A minibinder against glutamyl-tRNA amidotransferase

The site posed the problem of covering a few nonpolar side chains surrounded by positive charge. It lay on a mostly helical surface of glutamyl-tRNA amidotransferase from unclassified Candidatus Omnitrophota, where tyrosine, methionine and leucine sat among lysines and arginines. These basic residues offer both charged tips for pairing and hydrocarbon stems for packing. Every structure and binding verdict here came from computation rather than experiment.

The target sequence, possibly a single domain of the protein, was: MPTLTERIEADYKTAMKARDRLRVDALRLIKAGIQRAAIEKRQPQLDDQSVTQVIAQQAKQRRETIESAKGAGRQDILTQAEAELAILNAYLPPPLSEDALRKLVDEAVASVGTAQGPIMKYVMAKAAGAADGKLVSRLVSERLKNPA

The 93-residue binder began as: MSKKERKKLIKKLVEERKELLKRIPGYNEKEVESFMEDNEPLYAVDAIAAYVIENEKVEKEVIREVIEILEEMSDDPFINAKKYIEALKKRLQ

Predicted structure:
Amino acid sequence: MPTLTERIEADYKTAMKARDRLRVDALRLIKAGIQRAAIEKRQPQLDDQSVTQVIAQQAKQRRETIESAKGAGRQDILTQAEAELAILNAYLPPPLSEDALRKLVDEAVASVGTAQGPIMKYVMAKAAGAADGKLVSRLVSERLKNPA
Amino acid sequence: MSKKERKKLIKKLVEERKELLKRIPGYNEKEVESFMEDNEPLYAVDAIAAYVIENEKVEKEVIREVIEILEEMSDDPFINAKKYIEALKKRLQ
């Protein structure tokens, strides 16, 4: 079973052979992010969970760019960021449903208490890149206002 | 110059600079060698240029040598060497 890193390396070579400039550039940013994260963790090679977190952070950045480009009316930036996001999402698990996230928030409260910071840390770690931080923050706030 | 002749030239230019290019932070020797083994030296240079662009602390001597290689492939329609050259020259100023 190839690792996520090995799959990304293979996909990068395939994209070069297909002359797919957009995919080559997106995969290079993933590869650079993996290398930076490996240095920060003092690990020669990241596990798949850590690689998923790198990709998820890059996907988050693209969603922020999309939001900004819509506000500015910049269709060229919007189209590019949407295409890059689609490439990144192919490596990520599907997003957790709102109901699944609420269950994780309940689990977090039981495990780490009622402080928002520790709850957010717990939920975002368990979601492993399958959750939007803004959505999770909203659900945590709602849960703390309306304890079950 | 034929595509075959250009590939031979680019392989030679990269090999001549091998030890200097390894000084690029993030230089991926296995990736470069893999492209060379596939007889795709222009793809290797595309990757090398990207390593330089991703790291702002690359020495000017290294940047100049990468530009020299890129100038020998500036007419390739997929690898936009002219865009790389423009960006790298700004870092020398």

Each mutant was made from, and compared with, the parent sequence, meaning the best design up to that point.

The first mutant combined A47G, A50M and E54K in the binder's third helix. A47 had grazed the target's Y12 and R28, A50 had rested on its R28, and E54 on its L29. Computed binding was probably weaker, so the parent sequence stayed. M50 still lay against R28 and G47 brushed it, but K54 found no lasting partner, while binder D38 gained a salt bridge to target K17. A lysine may have been unwelcome on so basic a surface.

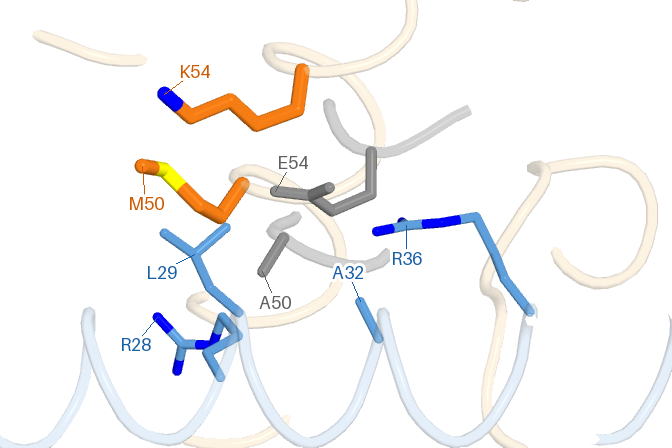
E54K and A50M near target R28, L29, A32 and R36, with old side chains in gray, new ones in orange and target residues in blue. Throughout, dashed lines are the polar contacts of just the one model drawn; a bond that most other predictions lack is treated as absent in the text.

E31K and F78H came next. Binder E31 had packed against the target's Y12 and formed a salt bridge with its K31, despite lying near the acidic E9. Binder F78, in a loop, had covered target M16, R19 and R21. The prediction was for greatly weakened binding. No reliable bound arrangement emerged. Reversing a paired charge and making a packing ring more polar could each have contributed.

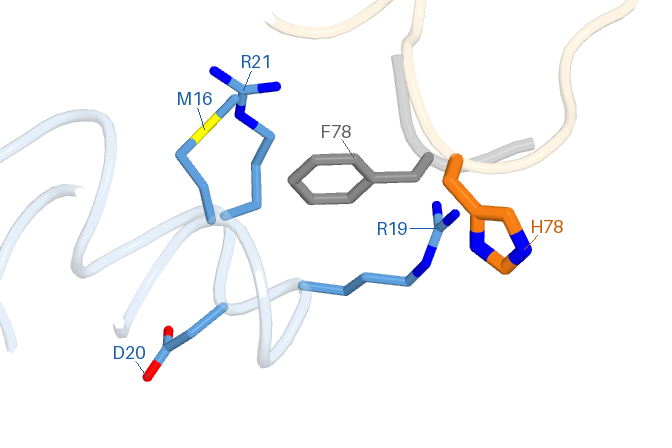
F78H overlaid on the parent's pose, beside target M16, R19, D20 and R21.

F35L was paired with D76N. The binder's F35 had lain across target Y12 and M16, and its D76 had just reached target R19. In the model, this was a setback. L35 kept only M16, N76 had no steady partner, and binder F78 lost its packing on M16 and R21. Leucine may have been too small to span the patch that the ring had covered.

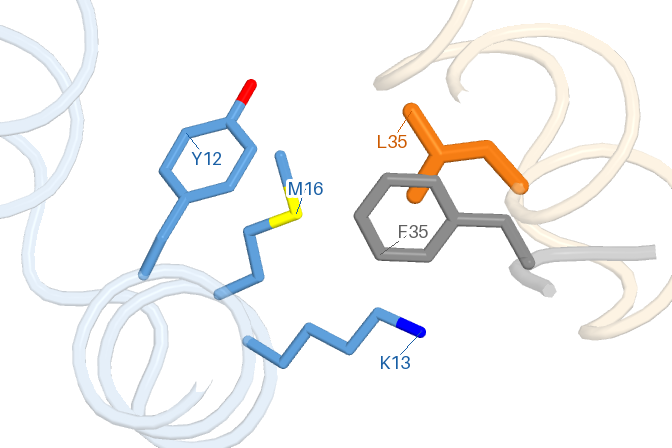
F35L beside target Y12, K13 and M16.

Another mutant carried E31D and F78L, altering the binder glutamate that reached target Y12 and K31 and the ring over target M16, R19 and R21. Binding was computed to be weaker. The model could not place this binder with confidence. Both substitutions preserved general character, charged or nonpolar, which suggested that length or shape mattered at one or both positions.

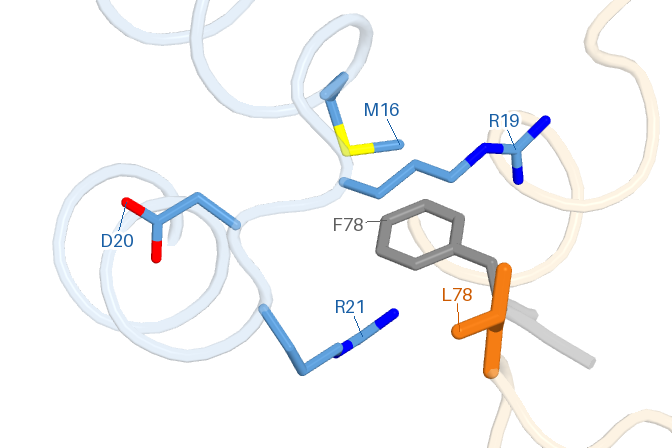
F78L near target M16, R19, D20 and R21.

E31Q, F35M and D46N were made together. Binder E31 had paired with target K31, F35 had covered target Y12 and M16, and D46 had formed salt bridges with target R21 and R28. Predicted binding fell far below that of the parent sequence. The complex had no dependable pose. Neutralizing acids that faced basic residues was a plausible cause, though the loss of the ring could not be separated from it.

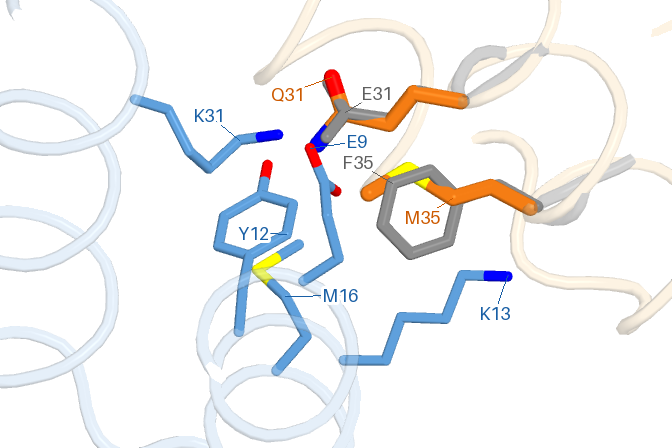
E31Q and F35M overlaid on the parent's pose, with target E9, Y12, K13, M16 and K31.

The next mutant joined Y43F and N80K. Binder Y43 had packed against target M16, while N80 had made no steady contact. The model scored an improvement, and this became the parent sequence. F43 lay against the target's K17 and R19 as well as M16. K80 packed along target R21, despite their shared charge, and formed a salt bridge with target D25. Either the broader ring contact or the new charge pair could have supplied the gain.

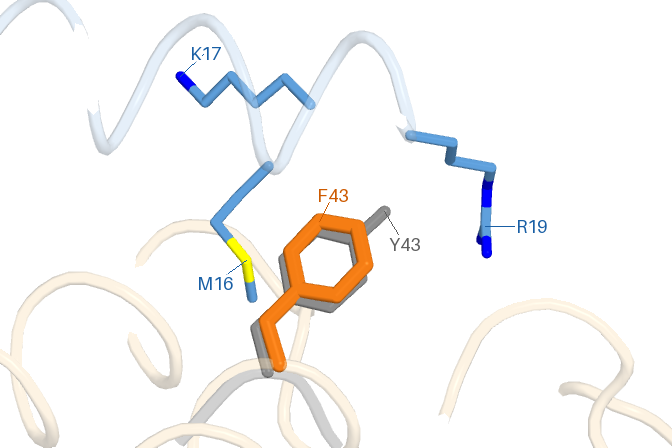
Y43F beside target M16, K17 and R19.

E31D and F78L were then tried with D38E. Binder E31 and F78 still held their original contacts, and D38 formed salt bridges with target K13 and K17. Computed binding was much weaker. Again there was no trustworthy pose. The recently adopted substitutions had apparently not made the E31D and F78L pair tolerable, and the effect of lengthening D38 remained unknown.

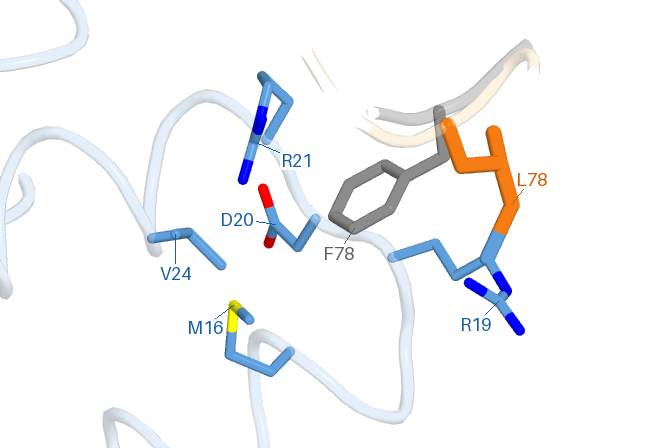
F78L near target M16, R19, D20, R21 and V24.

F43E and F78Y altered neighboring rings at the interface. Binder F43 had covered target M16, K17 and R19, and F78 had covered target M16, R19 and R21. Binding was predicted to weaken sharply. E43 kept M16 and gained a salt bridge to R19, but Y78 packed only on R19. The new charge pair seemingly could not repay the lost nonpolar contact.

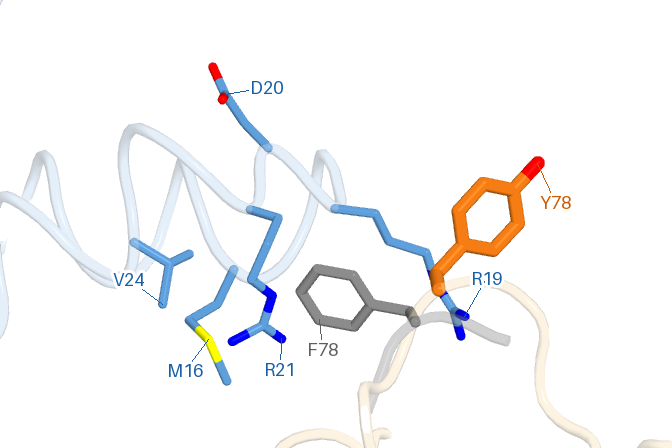
F78Y with target M16, R19, D20, R21 and V24.

A50G and E54Y returned to the third helix. Binder A50 had rested on target R28, and in this parent E54 only skimmed target R28 and A32. The result was a predicted improvement, and both substitutions were carried forward. Y54 spread over the target's R28, L29 and A32, while G50 hardly met R28. Binder D46 gained a backbone hydrogen bond with R28, A47 settled against target Y12, and E31 no longer sat close to target E9. The tyrosine probably supplied useful packing, and the glycine may have allowed a closer approach.

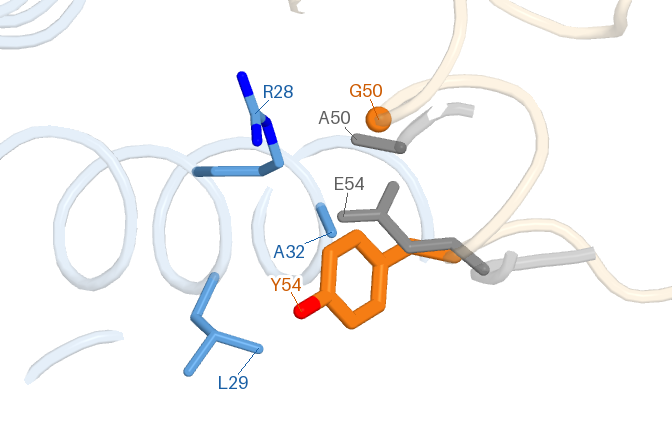
E54Y and A50G beside target R28, L29 and A32.

Y51K was combined with K80Q. Binder Y51 had hydrogen-bonded to target K31, and K80 had lain along target R21 while pairing with target D25. The calculation gave weaker binding. K51 put a positive charge near K31, Q80 kept the packing but lost the salt bridge, and binder D46 lost its backbone hydrogen bond with target R28. Both substitutions plausibly worsened the charge match.

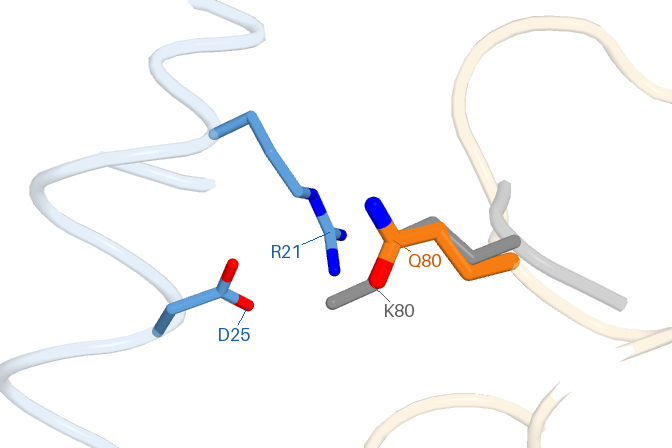
K80Q near target R21 and D25.

D38Y, D46Y and Y84W each introduced a larger, aromatic side chain. Binder D38 had paired with target K13 and K17. D46 had touched target M16 and paired with target R21 and R28, to which binder Y84 also hydrogen-bonded. Predicted binding dropped far below the parent's. No convincing docked structure was found. The likely costs were added bulk and the removal of polar partners for these basic residues.

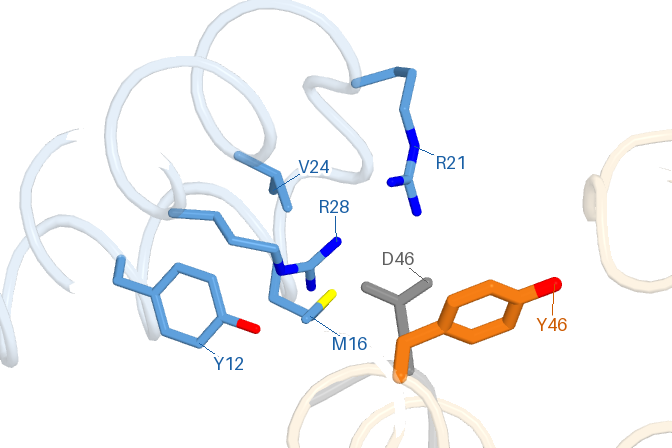
D46Y overlaid on the parent's pose, among target Y12, M16, R21, V24 and R28.

K3E, E86A and A87S changed the binder's first and fifth helices, at positions with no steady target contact. In the model, this was an essentially neutral change, and the parent sequence was retained. The new residues also stayed clear of the target, which probably explained the indifference. Binder A47 lost its packing on target Y12, for no evident reason.

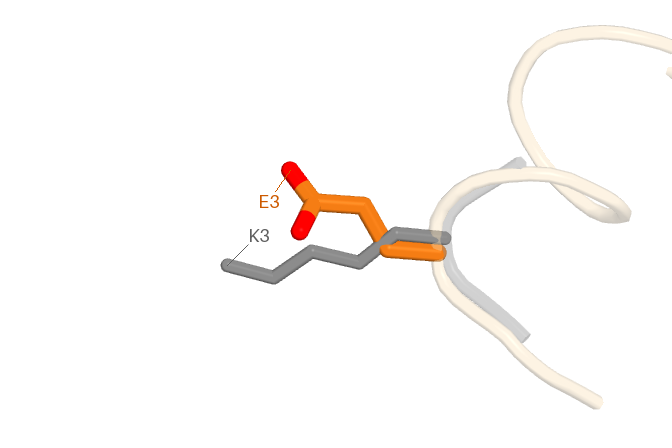
K3E, with no target residue close enough to be drawn.

E40D was paired with F78Y. Binder E40, in a loop, had grazed target R19, while F78 had packed on target M16, R19 and R21. Computed binding was far weaker. D40 had no steady contact, Y78 kept the arginines but lost M16, and binder F35 and A47 both lost their packing on target Y12. Both mutants containing F78Y had lost the contact between that ring and M16, suggesting that the added hydroxyl shifted it.

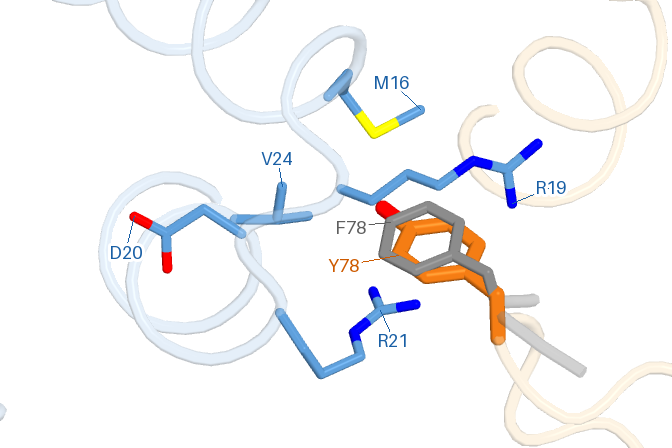
F78Y beside target M16, R19, D20, R21 and V24.

F35D and F78S followed. Binder F35 had by now been packing on target Y12, K13 and M16, and F78 on target M16, R19 and R21. The prediction was for severely weakened binding. The binder could not be confidently positioned. Small polar side chains presumably left much of the nonpolar patch around M16 uncovered.

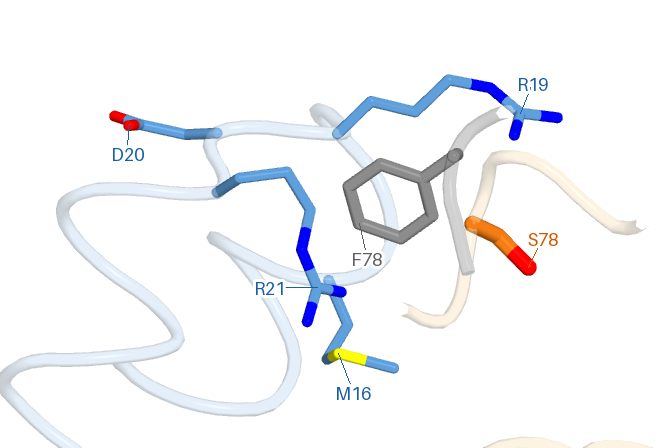
F78S near target M16, R19, D20 and R21.

D38T and F78W changed the binder acid that paired with target K13 and K17 and the ring over target M16, R19 and R21. The modelled result was a setback. W78 kept that packing and added hydrogen bonds involving the backbone at R19 and R21, but T38 had no steady partner. Binder E31 exchanged its salt bridge to target K31 for a hydrogen bond to target Y12, and F35 lost its packing on Y12 and K13. The missing acid could have been responsible, or the larger ring could have displaced the binder.

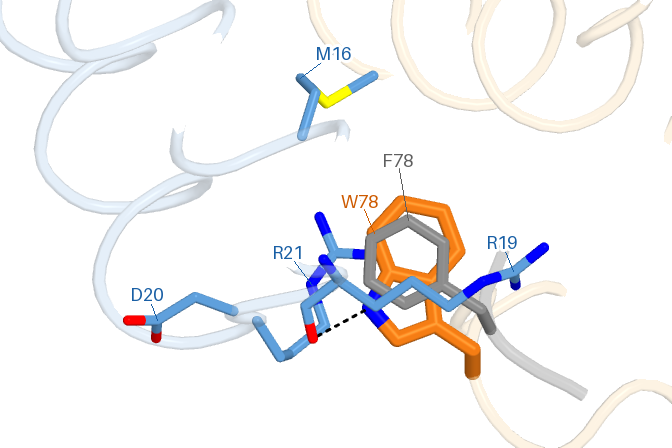
F78W with target M16, R19, D20 and R21.

Another mutant combined E40D, A47T and I79Y. Binder E40 had brushed target R19, A47 had packed on target Y12, and I79 had skimmed target R21. Binding was computed to be tighter, and this became the parent sequence. T47 kept the packing and added a hydrogen bond to Y12, D40 formed a salt bridge with target K17, and Y79 only grazed R19 and R21. Binder D76 also gained a salt bridge to R19. The added polar pairings probably helped. E40D's presence here also pointed to F78Y as the likelier liability in their earlier pairing.

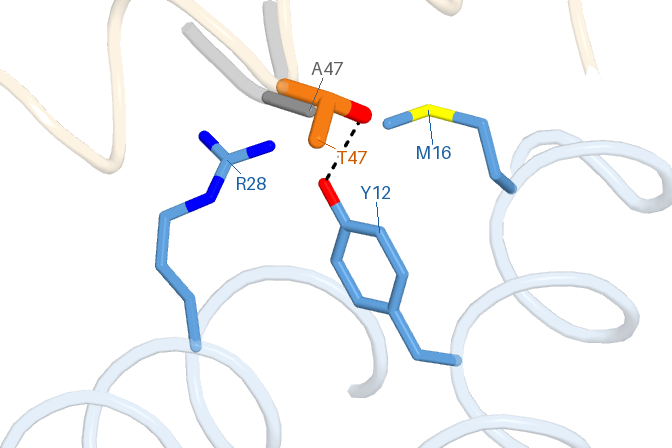
A47T near target Y12, M16 and R28.

F43N, Y51R and Y54E replaced aromatic residues along the third helix. Binder F43 had covered target M16, K17 and R19, Y51 now only brushed target K31, and Y54 had covered target R28, L29 and A32. Predicted binding was greatly weakened. N43 kept only M16 and E54 only A32. R51 hydrogen-bonded to target Q35 but brought like charge near K31, and binder D40 lost its salt bridge to K17. Reduced packing and added repulsion probably both counted.

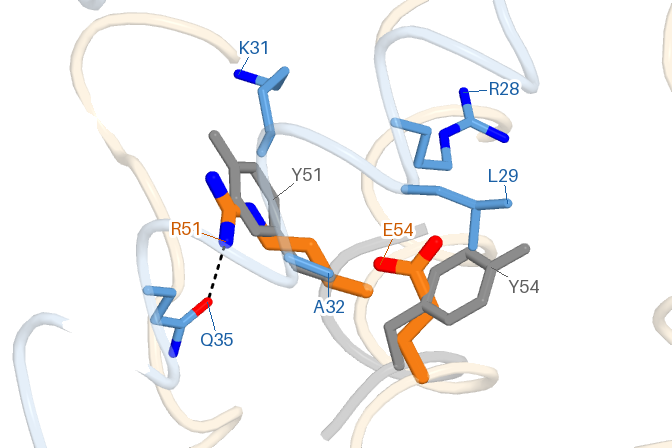
Y54E and Y51R with target R28, L29, K31, A32 and Q35.

The best design overall carried E40D, Y43F, A47T, A50G, E54Y, I79Y and N80K. It was predicted to bind far better than the starting design, with a confidently modelled interface.

Its sequence was: MSKKERKKLIKKLVEERKELLKRIPGYNEKEVESFMEDNDPLFAVDTIAGYVIYNEKVEKEVIREVIEILEEMSDDPFYKAKKYIEALKKRLQ

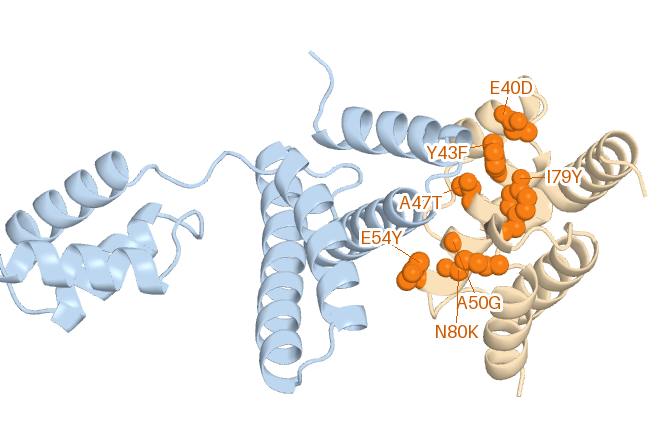
The final complex, with the target in pale blue, the binder in pale orange and side chains that differ from the start as orange spheres.

The predictions favored aromatic packing framed by well-placed charges, although substitutions always came in groups and individual contributions remained inferences. Binder F35, F43 and F78 surrounded the target's M16 and extended onto its Y12 and neighboring basic side chains. Binder Y54, adopted with G50, covered target R28, L29 and A32, while the small polar T47 both packed against and hydrogen-bonded to target Y12.

Around this core, the predictions favored binder acids facing target bases: E31 with K31, D38 with K13 and K17, D40 with K17, D76 with R19, and D46 with R21 and R28. Binder Y84 also hydrogen-bonded to those last arginines, S34 did so to target K13, and K80 supplied a positive partner for target D25. The models disfavored mutants that shrank the interface rings or made them more polar, removed the paired acids, or placed positive charge near target K31. No mutant that replaced binder F78 or E31, even conservatively, matched its parent's predicted binding.